# Designing a minibinder for holo-[acyl-carrier-protein] synthase

The target, holo-[acyl-carrier-protein] synthase from Campylobacter jejuni: MRVGCDIIAISRIEKIHSRHGKNFLDKFLSPKEQILIKNPATLAGLWAAKEAASKALGVGICELCSFFDIEISKDEKNAPKLKYSQKITKDFNITQTSLSISHDNGFAIAIVAVV

The starting binder, 74 residues long: SDDEAAAKRRALRLMARLAERALRPIRRYLRRSAGLSLAARERGVLRMLRDQRDHARRQQAKLGFTVEFVISAS

The two are predicted to dock like this:
């Protein structure tokens, strides 16, 4: 079992987003994922989730694992879900993933576990 | 094999519990530490995450599988 965690200040994401707008969003989120953004906290949660997912593989965001190798969605119960690309799933022998996102008092935190 | 599938199901159950056990005290800490600077709160959360990693490592022999745990701040 592999686990990645990331913490980010919501204000840091908010500042980057206010400065760069959609150009920032397009660098790490698909159009479908951008629909998930409700406020600065949810945006920071999406960033933390992708960072945590890449760290769970032991590599981080790099040539081996881009932001677009990681897809975040919601299920019918509105729970966050995470899927790796077919390339990553095959290369890392991934069978199951778990994503948990929390934000409170200025921080977003994500925990990703992979088996 | 059936043994591998059973180990994966055990790992997934731990995974769900680990996230809940890690996040609950961190949320409580963040609510109670609103008077601290942003940097001090971040250091506290990282300390709590490292404690959860150390706990998970101590439990590996009992659980019957290895846990690799990476922590970062963005």

The site is largely a β-sheet surface. The binder's first helix runs across it from target Met1 and Val115 to Asp104 and Phe107, while its second helix covers target Cys5, Ile7 and Phe107. A binder strand pairs with target residues Met1 to Ile7 through backbone hydrogen bonds.

All structures and binding effects here come from computation, not experiment. Each design is built on and compared with the reference, the best design so far.

## 1. What does L18F do in the first helix?

L18F reduces predicted binding. Binder Leu18 has no lasting contact with the target, whereas Phe18 reaches target Val3 and Ile111. Nearby, target Val115 trades binder Leu12 for Met15. The ring finds hydrophobic partners but may disturb the helix's fit in doing so. The starting binder remains the reference.

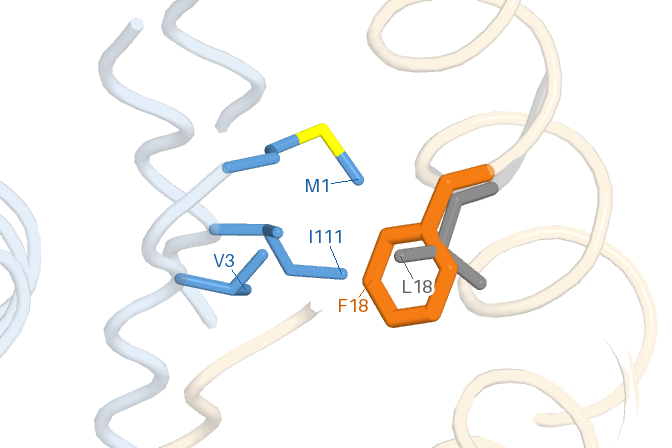
L18F beside target Met1, Val3 and Ile111, with the old side chain gray, the new one orange and target residues blue. Throughout, dashed lines are the polar contacts of just the one model drawn; the text counts only contacts that most of the models share.

## 2. How do L12I and R53A fare together?

The design with L12I and R53A ranks better and becomes the reference. In the first helix, Leu12 touches target Gln96 and Val115; Ile12 keeps both and adds Thr97, Ala113 and Val114. Position 53, in the second helix, makes no stable target contact before or after. Elsewhere, binder Glu20 gains a hydrogen bond to target Ser100. Isoleucine's branching may fit the sheet more closely, but neither substitution can be credited alone.

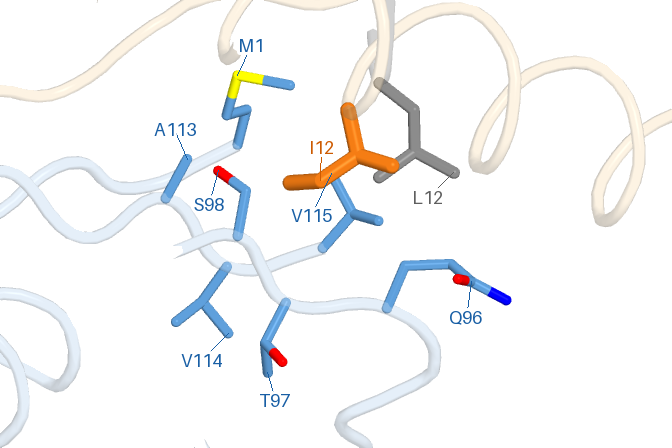
L12I among target residues including Gln96, Thr97, Ala113, Val114 and Val115.

## 3. What follows from R41Y in the second helix?

Predicted binding is greatly reduced, and R41Y is discarded. Binder Arg41 lies against target Phe107 and hydrogen-bonds to the backbone of target Asn105. The tyrosine design cannot be placed reliably on the target, so its contacts are unknown. Possibly a rigid ring fits poorly where a flexible chain lies comfortably.

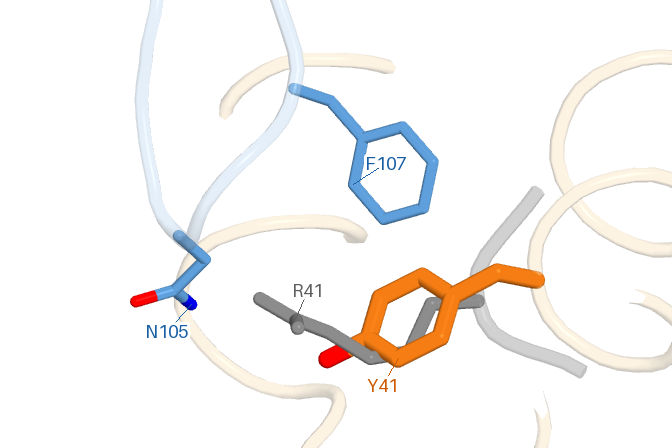
R41Y with target Asn105 and Phe107.

## 4. Does A5R matter near the start of the first helix?

A5R improves predicted binding and is carried forward. Neither Ala5 nor Arg5 holds a contact with the target. Far along the helix, binder Leu30 gains contact with target Asn105, while binder Arg27 loses its hydrogen bond to target Ser102 and binder Arg31 its salt bridge to target Asp104. These contacts do not explain the gain.

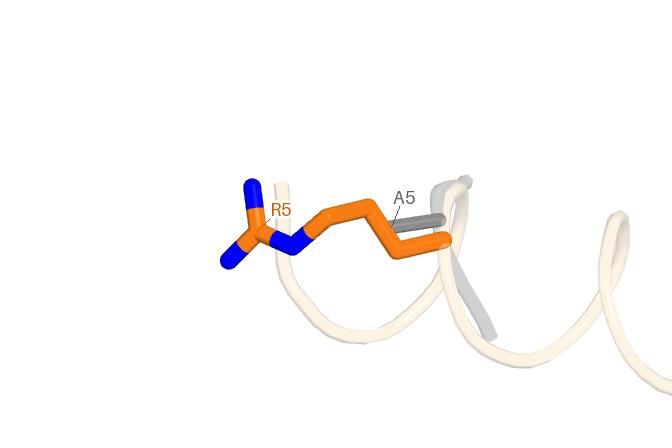
A5R, with no target residue near enough to draw.

## 5. What is the effect of R31L?

R31L leaves predicted binding essentially unchanged, so the reference stands. Late in the first helix, Arg31 only grazes target Asn105, and Leu31 does the same. With no salt bridge here in the current reference, removing the charge probably costs little.

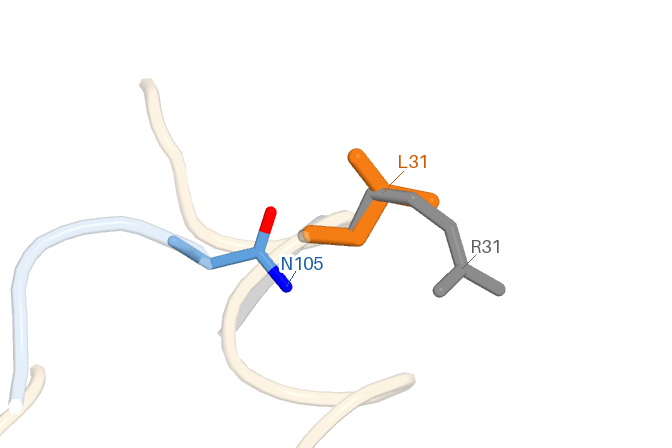
R31L next to target Asn105.

## 6. How does the design respond to I12N?

With I12N it ranks far worse, and Ile12 stays. The isoleucine nestles among target Met1, Gln96, Thr97, Ala113, Val114 and Val115, while asparagine offers just a hydrogen bond to Gln96. Binder Lys8, Met15 and Ala19 also lose contacts, although others form. A polar amide is costly to bury and seems a poor replacement for this broad nonpolar packing.

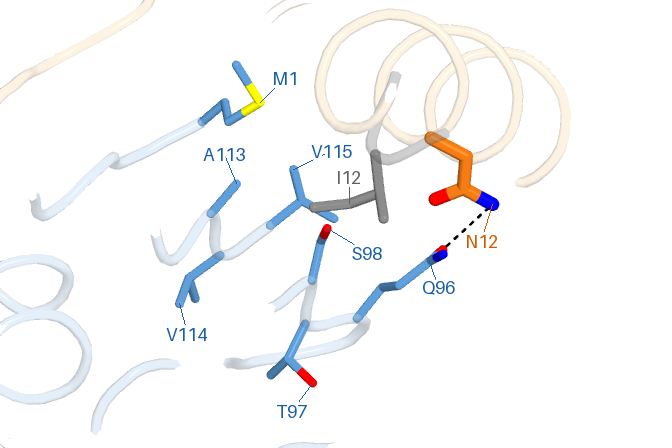
I12N amid target residues including Met1, Gln96, Ala113 and Val115.

## 7. What happens with A16L and A19N?

Together, A16L and A19N sharply reduce predicted binding, and neither is kept. In the first helix, Ala16 brushes target Ser98 and Ser100, but Leu16 finds no lasting partner. Binder Ala19 rests on target Ile111, whereas Asn19 hydrogen-bonds to the two serines. Binder Ile12 also loses target Thr97 and Ala113. Added bulk may displace the helix, though either substitution could be responsible.

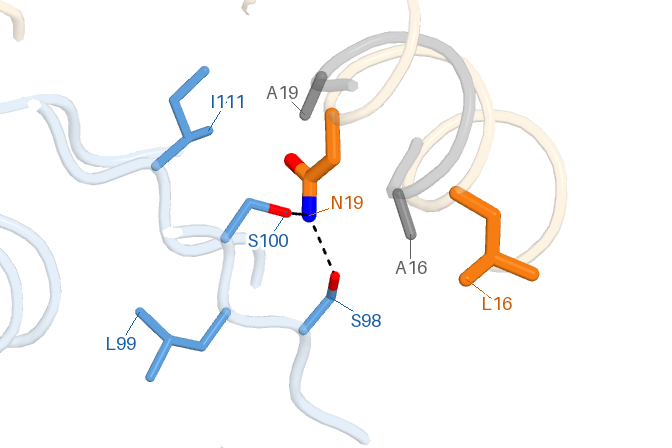
A16L and A19N with target Ser98, Leu99, Ser100 and Ile111.

## 8. What does the charge reversal K8E do?

The K8E design ranks about level with the reference and is not adopted. In the first helix, both Lys8 and Glu8 lean on target Val115, and the glutamate adds a hydrogen bond to target Thr95. The carbon portion of either side chain may be enough for this contact, whatever its charge.

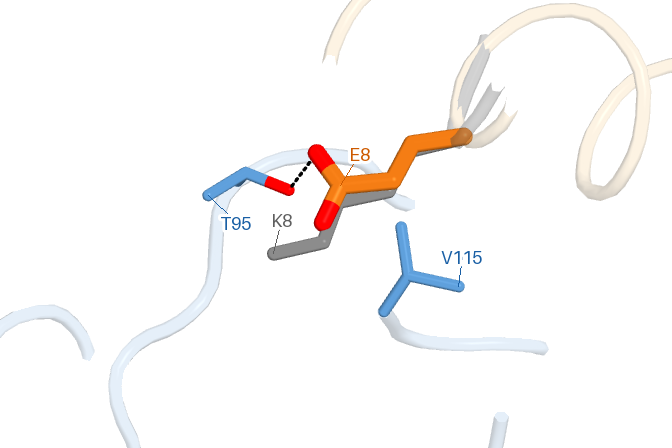
K8E beside target Thr95 and Val115.

## 9. Where do E20A and E42P leave the design?

E20A with E42P ranks far worse, so both are dropped. In the reference, binder Glu20 hydrogen-bonds to target Ser100, and binder Glu42 lies against target Ile7 and Phe107. No dependable bound arrangement emerges for the new design. Alanine cannot make that side-chain bond and proline may break the second helix, but their effects cannot be separated.

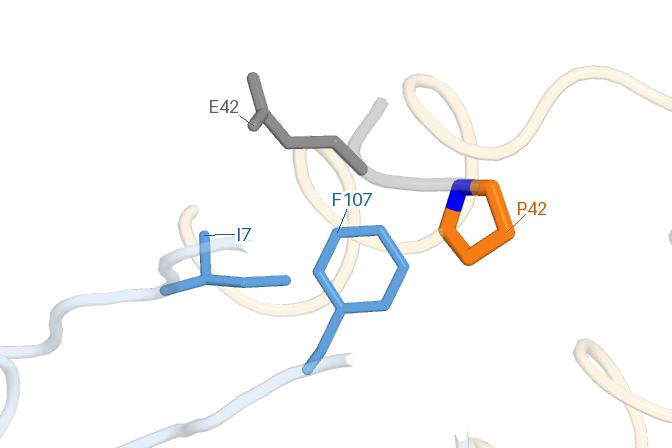
E42P laid onto the earlier design's pose, with target Ile7 and Phe107.

## 10. Does I26V make a difference?

Predicted binding is about unchanged by I26V, and the reference keeps Ile26. Both versions of this first-helix residue only skim target Ile109, although binder Val45 loses its contact with that residue. The missing carbon apparently contributes little.

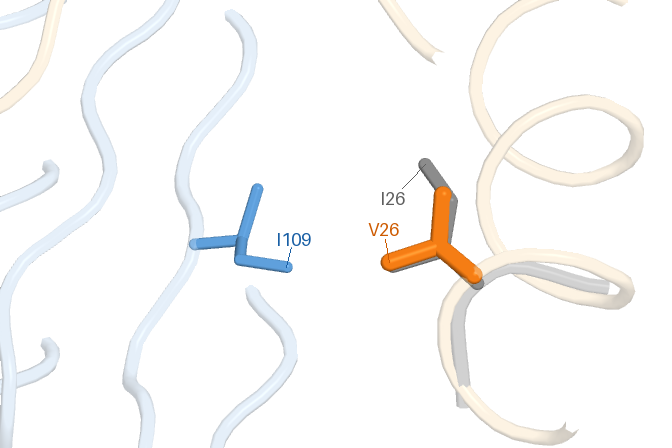
I26V near target Ile109.

## 11. What comes of pairing L30M with L49E?

The pair reduces predicted binding greatly and is set aside. In the first helix, Leu30 contacts target Asn105 and Phe107, while Met30 contacts target Ile7, Phe107 and Ile109. In the second, Leu49 lightly touches target Cys5, Ile109 and Ile111, and Glu49 holds none of them. Binder Glu20 and Leu23 also change contacts. A charge facing this hydrophobic patch is a plausible cause, but the methionine may share the blame.

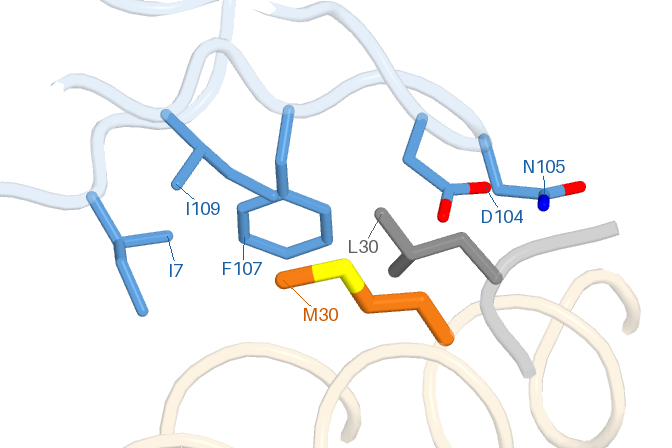
L30M with target Ile7, Asp104, Asn105, Phe107 and Ile109.

## 12. How does Q52F fare in the second helix?

Q52F ranks better, giving a new reference. Binder Gln52 has no persistent target contact, but Phe52 settles against target Ile111. The bonds from binder Arg27 and Arg31 to target Ser102 and Asp104 also return. The ring probably extends hydrophobic cover over the sheet. Phe18 reaches the same isoleucine in a design that ranks worse, suggesting that the ring's placement matters.

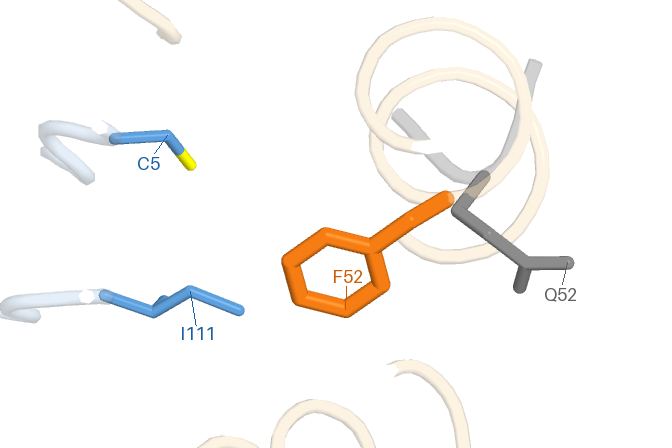
Q52F beside target Cys5 and Ile111.

## 13. What does L38E change?

L38E leaves the ranking much as it is and is not retained. In the second helix, Leu38 touches target Phe107. Glu38 preserves that contact, reaches target Ala9 and hydrogen-bonds to target Ser11. The new bond may merely offset the loss of hydrophobic character.

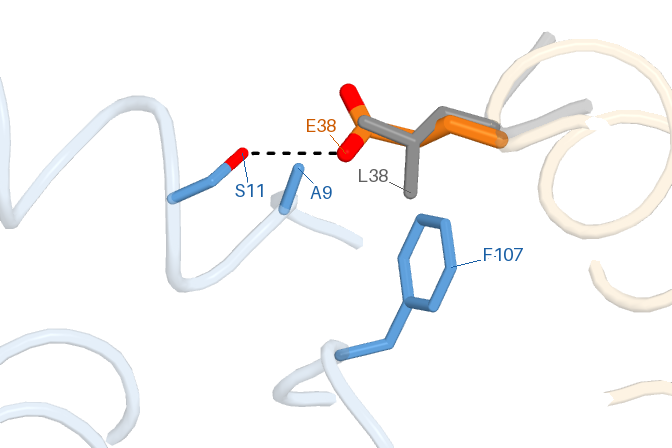
L38E with target Ala9, Ser11 and Phe107.

## 14. What do A19S and A73G do together?

With A19S and A73G, predicted binding is roughly unchanged, and the reference holds. Binder Ser19 keeps alanine's contact with target Ile111. In the binder's strand, Gly73, like Ala73, sits at the fringe of target Asp6, Ile7 and Lys55. Set beside the Asn19 design, this suggests that position 19 suits small residues, though both designs carry a second substitution.

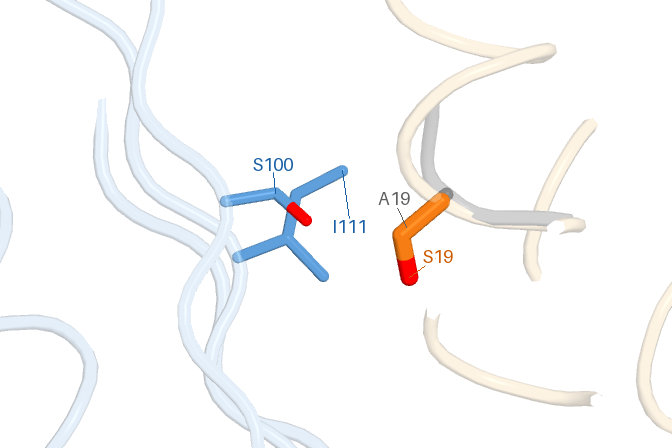
A19S next to target Ser100 and Ile111.

## 15. How does E68D affect the design?

E68D ranks about the same, so Glu68 remains. Both residues pair the binder's strand with the backbone of target Met1 and Val3, but the shorter aspartate loses the salt bridge to target Arg2. That bridge appears dispensable while the backbone pairing holds.

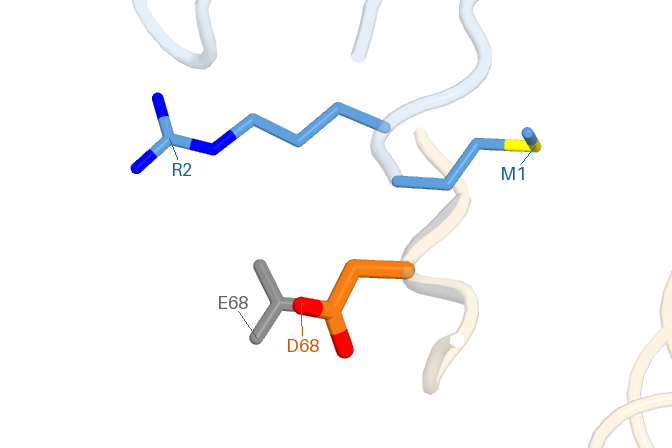
E68D with target Met1 and Arg2.

## 16. What follows from R41Q?

Predicted binding stays about level with R41Q, which is not taken forward. Binder Gln41 still lies against target Phe107 but lacks arginine's hydrogen bond to target Asn105. Loss of that bond alone is therefore unlikely to explain the tyrosine result; shape or flexibility seems more important.

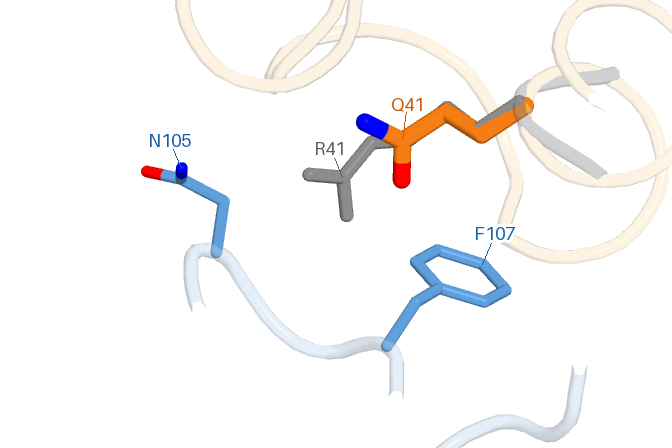
R41Q beside target Asn105 and Phe107.

## What the target wants from a binder

The best design overall is design 12, which carries A5R, L12I, Q52F and R53A. It ranks far better than the start, and its interface is predicted with confidence.

Its sequence: SDDERAAKRRAIRLMARLAERALRPIRRYLRRSAGLSLAARERGVLRMLRDFADHARRQQAKLGFTVEFVISAS

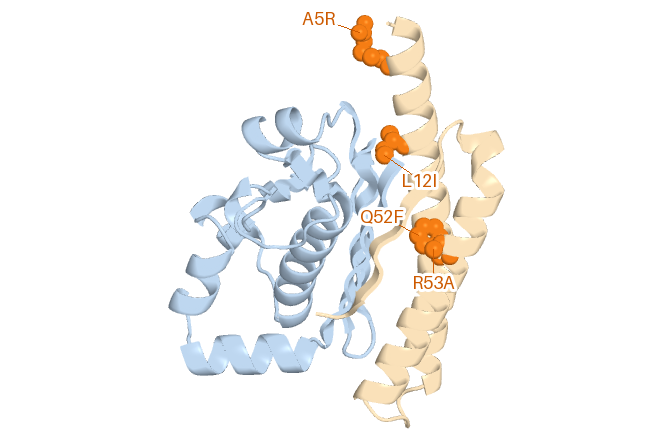
The final complex, with the target pale blue, the binder pale orange and side chains that differ from the start as orange spheres.

The predictions favor a binder that pairs with the target's first strand and covers the neighboring sheet with helices. Binder Thr66, Glu68, Val70, Ser72 and Ser74 supply the backbone pairing. In the first helix, position 12 favors a branched hydrophobic side chain near target Ala113, with Met15 and Leu23 continuing the packing. Positions 16 and 19 are probably best kept small.

In the second helix, the predictions favor nonpolar Val45, Leu46 and Leu49 and aromatic Phe52 over target Cys5, Ile7, Ile109 and Ile111, with flexible arginine or glutamine at position 41 against target Phe107. Binder Arg5 is also favored, for no evident structural reason. Individual polar contacts from binder positions 8, 38, 41 and 68 seem to matter little.

The predictions argue against asparagine at binder position 12, phenylalanine at 18 and tyrosine at 41. Less certainly, since the evidence comes from paired substitutions, they also disfavor extra bulk at 16 and 19, proline at 42 and a negative charge at 49.